# Changing a nanobody against a Paenibacillus helix-turn-helix protein

The target is a helix-turn-helix domain-containing protein from Paenibacillus.

Target sequence: MNYVVKNMEAIRTNKRMTKTYVAKHCGKTITWYKDIAKGRRGVYLDDVLLIAEALEEEPMVLFNPKLSETFNFKKPA

Starting nanobody, numbered sequentially: QLQLVESGGGLVQAGGSMRLSCAASRNTYSYFVGWHRQAPGKQRELVAKIHRRSTGYADSVKGRFTISRDNTKNTVYLQMNSLKVEDTAVYYCAALLGNSPEVYWGQGTQVTVSS

Predicted complex (target, then binder):
């Protein structure tokens, strides 16, 4: 999974936004967002920009690899 | 350049409480700030984070740990309650401004929970 998608999820969960909320604000289905978030679907640059708007965040933050490295919780095994 | 200094660690009995402090050289409201810990022989793990008014916790500490901030003192706190022996670790404060390439780390503070 690329670090931009990891950053999207880090920001979304930090702001307590649902995947449904983000998908709706992008004018997309929840399946579209779920597939991006799980790495089953690639994300286009235009899509990253839409997601940044939904998250109320500057796109530059999504492109910061240090955010996903340092501020993601480890998933349970 | 941001400097972080952790304090408040020490020895505590299981079931006890302790509050850690992360004093910053400037206000960190716009930074992602987190507490990590590293137990002997284990990988460093994020346990709590705060950014602006939003907080998050690792499942292993939810309900027991609380991260908070005092902007007048440039300090982020970690209140740790119901401590367990497995909480024994060196605790590190980390900070990142979202559009910056550099993560700042403190030196760490040792927390030891005895049975």
């Amino acid at each position: 999974m690329n670090y931009v998608v990891k950053n999207m999820e880090a920001i979304r969960t930090n702001k307590r936004m649902t995947k449904t909320y983000v998908a709706k604000h992008c004018g997309k289905t929840i399946t579209w967002y779920k597939d991006i978030a799980k790495g089953r679907r690639g994300v286009y640059l235009d899509d990253v920009l839409l997601i940044a708007e939904a998250l109320e965040e500057e796109p530059m933050v999504l492109f910061n690899p240090k955010l996903s490295e340092t501020f993601n919780f480890k998933k349970p095994a | 350049q941001l400097q972080l200094v952790e304090s408040g660690g020490g020895l505590v009995q299981a079931g006890g409480s302790m509050r850690l402090s992360c004093a910053a050289s400037r206000n960190t409201y716009s930074y992602f700030v987190g507490w990590h810990r590293q137990a002997p022989g284990k990988q460093r793990e994020l346990v709590a984070k705060i950014h602006r008014r939003s907080t998050g916790y690792a499942d292993s500490v939810k309900g027991r740990f609380t991260i908070s901030r005092d902007n007048t003192k440039n300090t982020v706190y970690l209140q740790m309650n119901s401590l367990k022996v497995e909480d024994t670790a060196v605790y590190y404060c980390a900070a990142l401004l979202g559009n910056s390439p550099e993560v700042y780390w403190g030196q760490g503070t040792q927390v030891t929970v005895s049975s």

All structures and effects described here are computational predictions, judged at the binding interface, rather than measurements.

## Design 1: A95->W

The nanobody's A95, in CDR3, only grazes target F71. The predicted effect of A95->W is negative, so the starting design remains the current lead. The variant cannot be placed reliably on the target, perhaps because the indole has too little room.

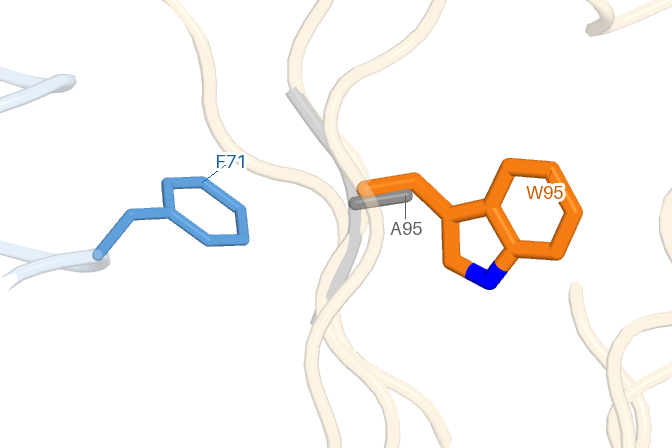
A95->W beside target F71, with the old side chain gray, the new one orange and the target blue. In every panel, a dashed line is a polar contact in that particular model; the text follows the consensus of the predictions, so the two can differ.

## Design 2: V33->I, L97->T, G98->L

V33 in CDR1 brushes target F71. In CDR3, L97 brushes target N64, and the G98 backbone hydrogen-bonds to it. Together the changes are predicted to be harmful. No dependable pose emerges, so contacts cannot tell us which is responsible.

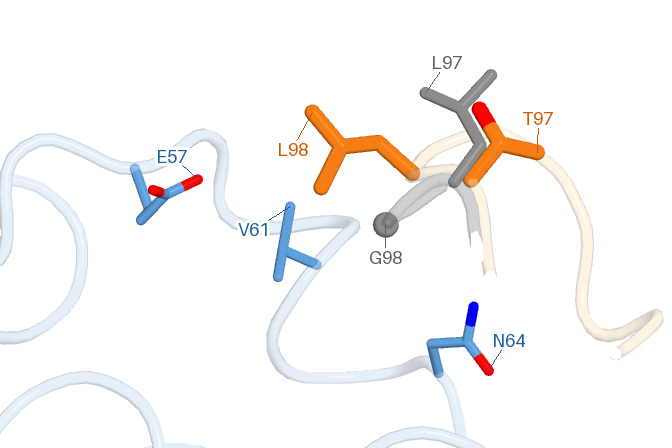
G98->L and L97->T with target E57, V61 and N64.

## Design 3: G98->R

This time G98, with its backbone bond to target N64, changes alone. Predicted affinity is lower, and the binding geometry is uncertain. Glycine allows tight turns and close approaches, and CDR3 may need one of those here.

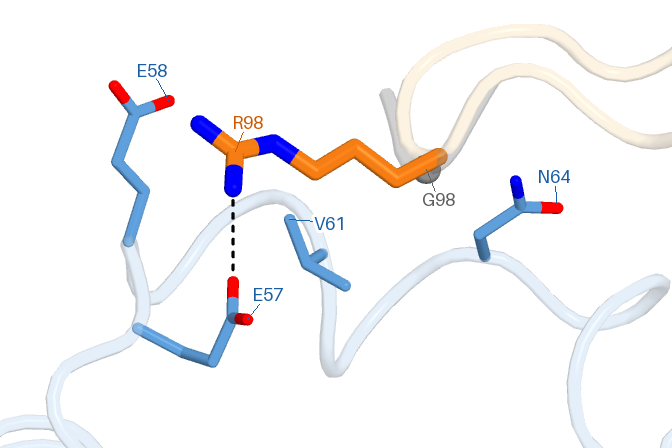
G98->R with target E57, E58, V61 and N64.

## Design 4: H51->N, S54->K, T55->N

In CDR2, S54 rests against target N14 and hydrogen-bonds to its backbone. H51 lightly touches target N14 and E57, and T55 skims N14. The combination is predicted to be deleterious. Lysine near target K15 and R16 could be repelled, but without a trustworthy pose that is a guess.

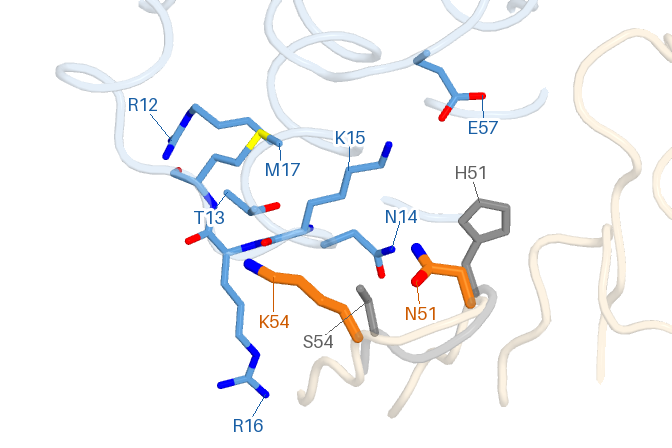
H51->N and S54->K overlaid on the earlier pose, with target R12 through M17 and E57.

## Design 5: F32->V, Y57->W, A95->F

F32 in CDR1 packs against target L67 and F71, while Y57 in CDR2 and A95 just reach target F73 and F71, respectively. The predicted effect is negative, with no reliable placement. Losing a ring from that hydrophobic patch and crowding position 95 are both plausible causes.

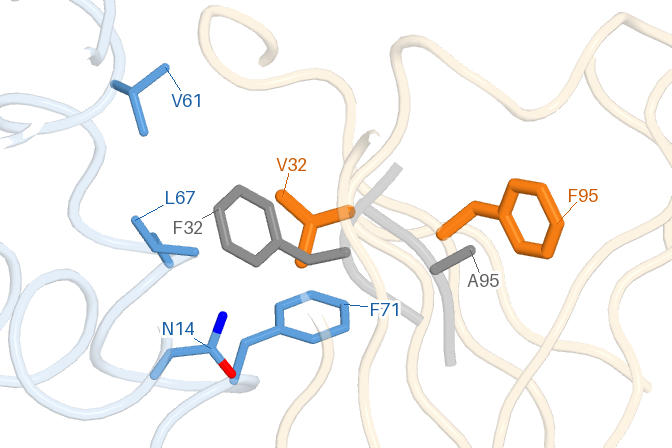
F32->V and A95->F with target N14, V61, L67 and F71.

## Design 6: F32->M, K49->L

K49 in CDR2 lies against target F71 and F73 and hydrogen-bonds to the F71 backbone, while F32 covers target L67 and F71. Predicted affinity is much lower, and the pose is unresolved. Leucine cannot supply lysine's side-chain hydrogen bond and methionine lacks a flat ring, so either change could contribute.

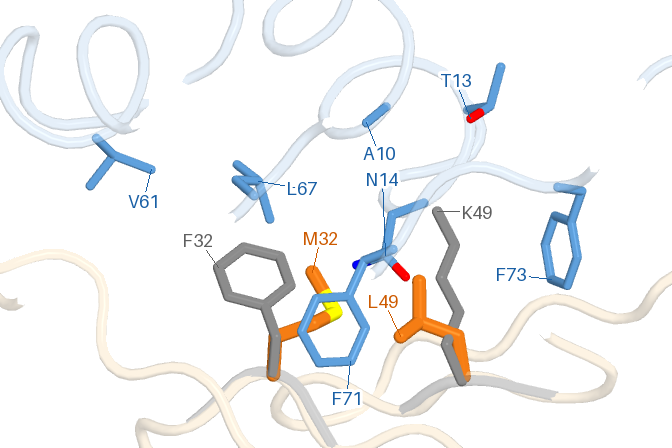
K49->L and F32->M overlaid on the earlier pose, with target residues including L67, F71 and F73.

## Design 7: Y57->K

Y57 makes only glancing contact with target F73. Lysine here is predicted to be neutral and is not kept. Its contact is just as slight, suggesting a peripheral position. Elsewhere, the nanobody's R44 gains a backbone hydrogen bond to target K74, and its V103 loses packing against target T70.

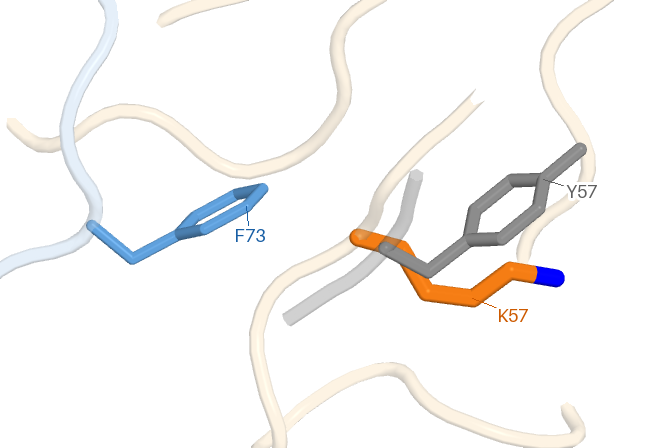
Y57->K beside target F73.

## Design 8: S54->F

S54 sits against target N14 and hydrogen-bonds to its backbone. Phenylalanine is predicted to be beneficial, and this design becomes the current lead. The hydrogen bond goes, but the ring lies across target N14 and K15. Even polar side chains offer carbon atoms to pack against, and the added contact probably outweighs the lost bond.

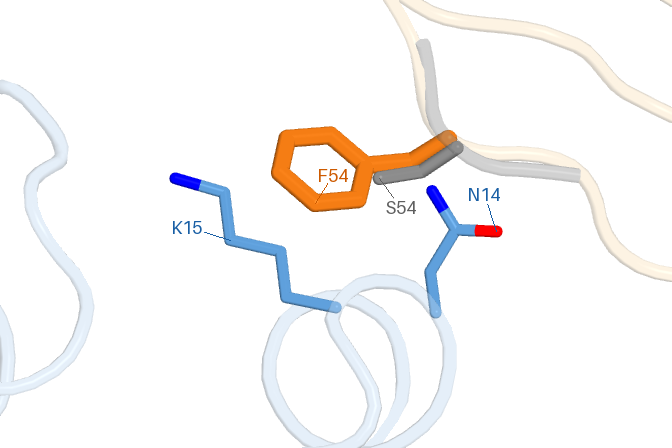
S54->F with target N14 and K15.

## Design 9: G56->A, S100->L

G56 in CDR2 grazes target N14 and F73, and S100 in CDR3 hydrogen-bonds through its backbone to target N64. The pair is predicted to be harmless, leaving the current lead in place. A56 now packs against target F73, and L100 keeps the backbone bond, which needs no particular side chain. The nanobody's N99 loses packing against target M60, possibly offsetting any gain.

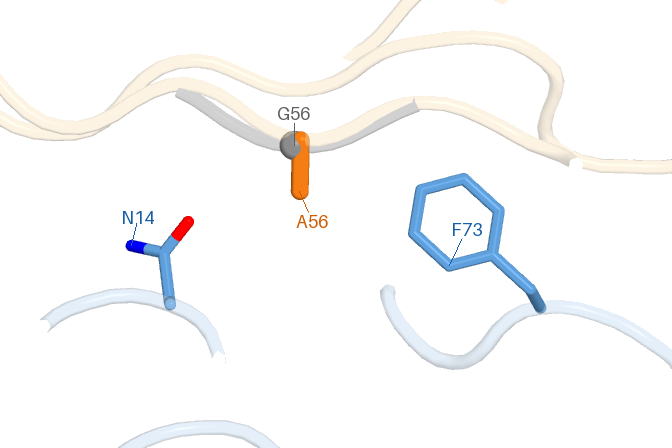
G56->A with target N14 and F73.

## Design 10: F32->L

In the current lead, F32 spans target V61, L67 and F71. With leucine, predicted affinity is lower. L32 reaches only F71, and the nanobody's K49 stops packing against that same residue. Hydrophobicity alone seems insufficient, as this patch appears to need the ring's breadth.

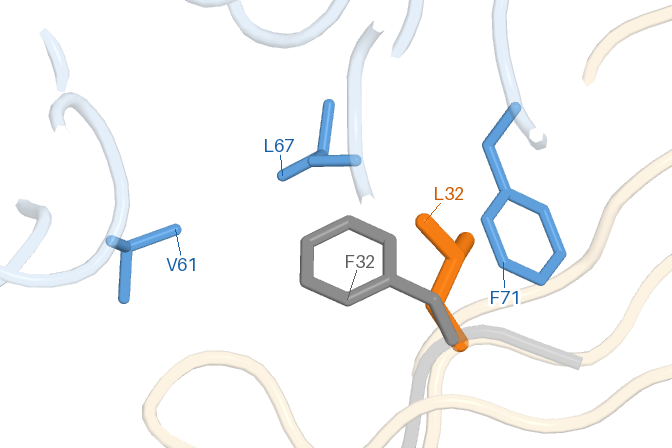
F32->L with target V61, L67 and F71.

## Design 11: K49->N, G98->I

K49 now contacts target N14, F71 and F73 and bonds to the F71 backbone, while G98 bonds to target N64. The predicted effect is strongly negative. N49 retains only F73, probably being too short for the rest. I98 keeps the backbone bond and adds target V61, but neighboring N99 loses its packing against target M60. Either change could carry the cost.

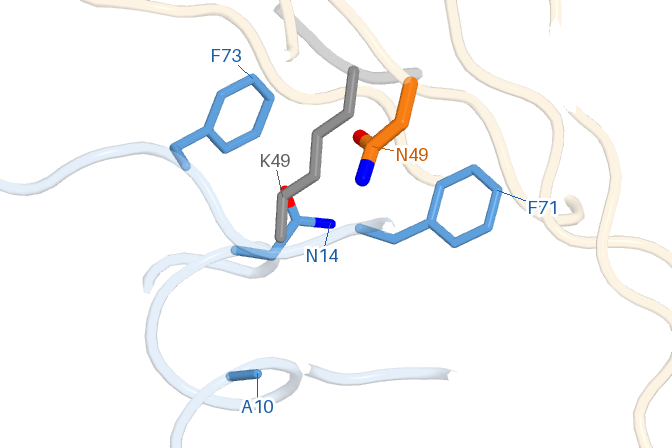
K49->N with target A10, N14, F71 and F73.

## Design 12: S30->N, H51->Y, Y57->V

S30 in CDR1 has no consistent target contact, H51 skims target N14 and E57, and Y57 skims target F73. These changes are predicted to be helpful, and all three enter the current lead. Y51 packs against target E57 and hydrogen-bonds to it, although K49 loses its packing against target F71. Tyrosine's hydroxyl suits a carboxylate, and N30 and V57 gain no contacts, so Y51 is the likeliest contributor, though it is not tested alone.

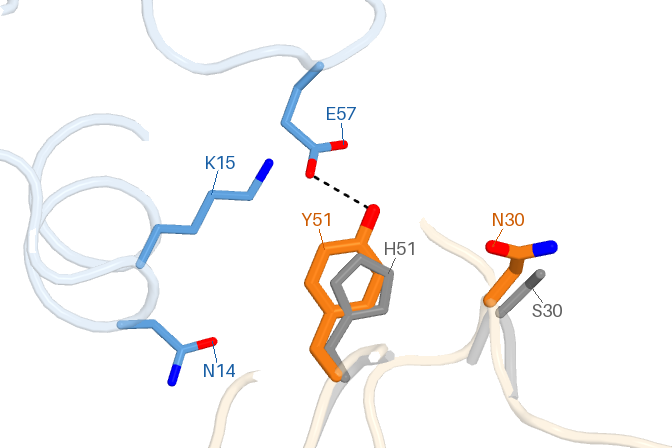
H51->Y and S30->N with target N14, K15 and E57.

## Design 13: F54->N, V57->Y

F54 covers target N14 and K15, while V57 hardly meets target F73. Predicted affinity is far lower. N54 holds only N14, Y57 remains marginal, and K49 trades packing against target N14 for F71. Lost coverage of the target helix may matter, but the reversion at 57 cannot be ruled out.

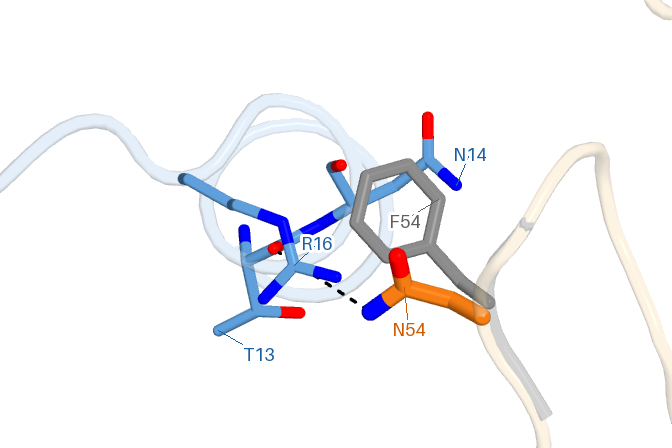
F54->N with target T13, N14 and R16, the earlier nanobody overlaid on the new pose.

## Design 14: T55->Y, G98->Q, V103->G

T55 brushes target N14 and R16, G98 bonds to target N64, and V103 in CDR3 rests on target K66 and T70. The set is predicted to be highly deleterious, and no credible pose results. Stripping away valine's packing while replacing G98 may unsettle CDR3.

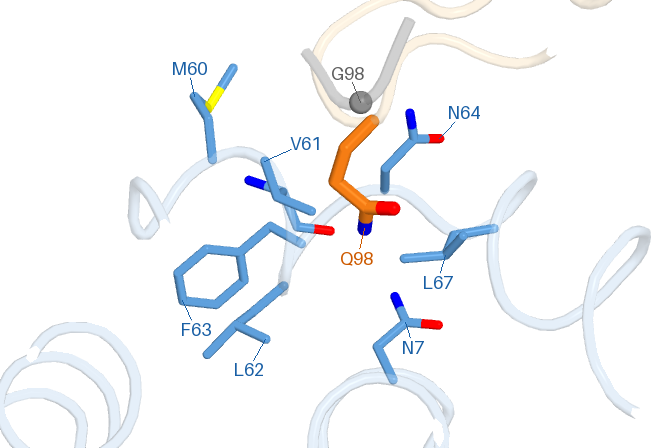
G98->Q overlaid on the earlier pose, with target residues including M60, V61, N64 and L67.

## Design 15: A94->W

At the base of CDR3, A94 lightly touches target T70 and F71. Tryptophan is predicted to be very harmful. Its contacts cannot be read with confidence, but so large a ring probably obstructs the target's approach.

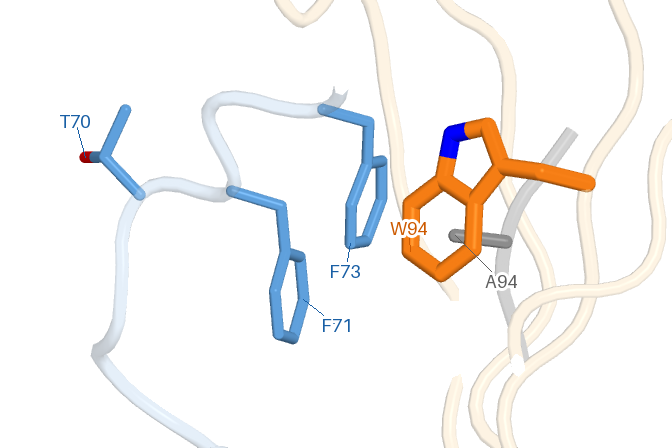
A94->W with target T70, F71 and F73.

## Design 16: A94->G, G98->K

A94 borders target T70 and F71, and G98 supplies its backbone bond to target N64. The predicted effect is strongly negative. Yet K98 keeps that bond, packs against target V61 and forms a salt bridge with target E58, and other contacts also improve. On the other side, framework H36 loses packing against target T70. These contacts do not explain so large a drop, which might reflect a strained or loosened CDR3.

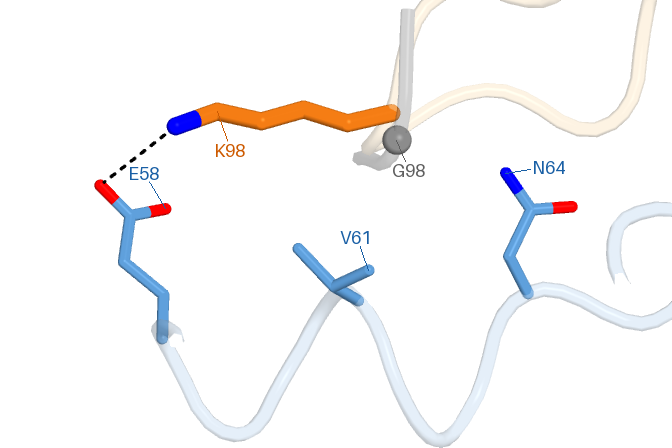
G98->K with target E58, V61 and N64.

## Design 17: N99->L

N99 in CDR3 makes faint contacts with target E58, M60, V61 and N64. Leucine gives much lower predicted affinity, even though it packs against M60 and V61. One possibility is that a polar amide better suits the neighborhood of the charged E58.

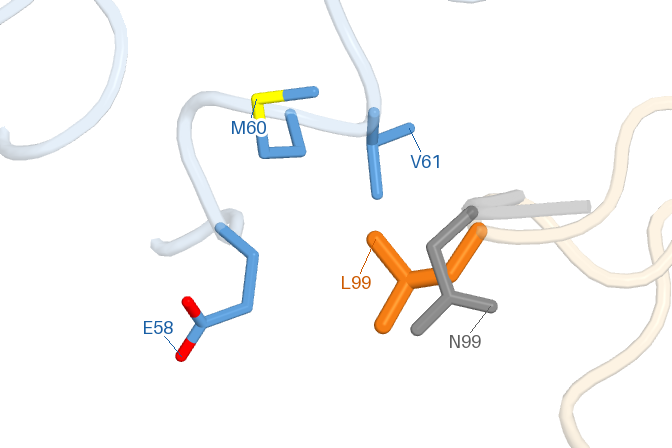
N99->L with target E58, M60 and V61.

## Design 18: R53->G, F54->G

R53 in CDR2 has no lasting target contact, while F54 lies across target N14 and K15. The predicted effect is positive, and both changes are kept. G54 makes a backbone hydrogen bond to target N14, Y51 now packs against that residue, and K49 shifts its packing from there to target F71. The glycines may let the loop settle closer, an alternative to ring packing that asparagine might not allow. Removing a positive charge near a basic stretch of the target could also help.

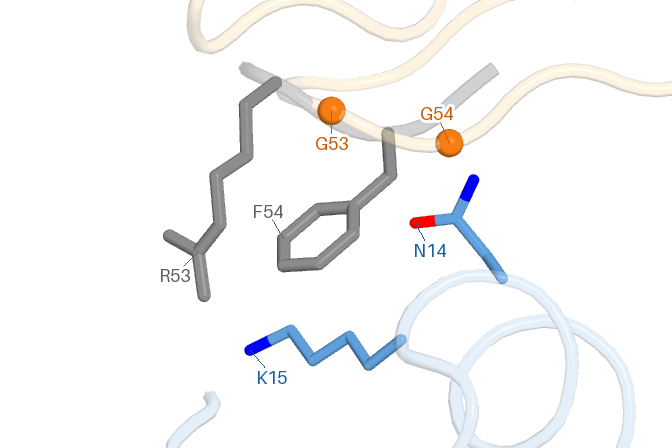
F54->G and R53->G with target N14 and K15.

## The final design and what the predictions favor

Design 18 is the best overall, with much higher predicted affinity than the start and a confidently modelled interface. It carries S30->N, H51->Y, R53->G, S54->G and Y57->V.

Final sequence: QLQLVESGGGLVQAGGSMRLSCAASRNTYNYFVGWHRQAPGKQRELVAKIYRGGTGVADSVKGRFTISRDNTKNTVYLQMNSLKVEDTAVYYCAALLGNSPEVYWGQGTQVTVSS

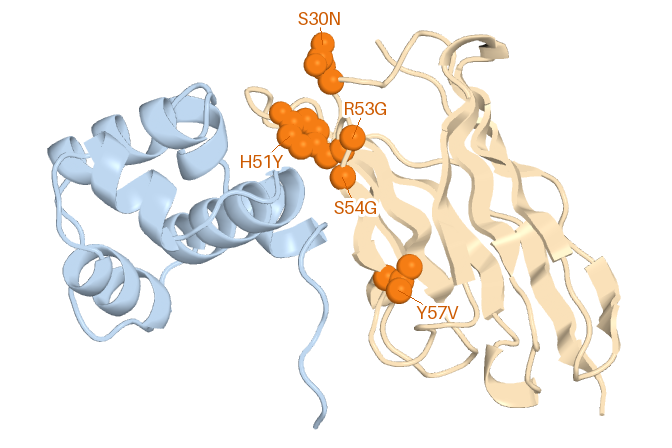
The final complex, with the target pale blue, the nanobody pale orange and side chains that differ from the start as orange spheres.

The predictions favor covering the target's hydrophobic V61, L67, F71 and F73. That calls for a broad aromatic ring at nanobody position 32 and a long hydrogen-bond donor such as lysine at 49. The nanobody's L46, A58 and L96 complete this packing, while H36, V103 and W105 surround target T70, though none of these six is tested alone.

In CDR2, the favored arrangement has tyrosine at 51 bonding to target E57, which also forms a salt bridge with nanobody R52. Position 54 can engage target N14 through a ring or, better still alongside G53, through a glycine backbone. In CDR3, the predictions favor glycine at 98 beside target N64 and polar asparagine at 99, which ends up hydrogen-bonded to target E58.

They disfavor bulk at 94 and 95, smaller side chains at 32 and 49, and leucine at 99. Every design replacing G98 also fares worse, even when the new side chain adds attractive-looking contacts.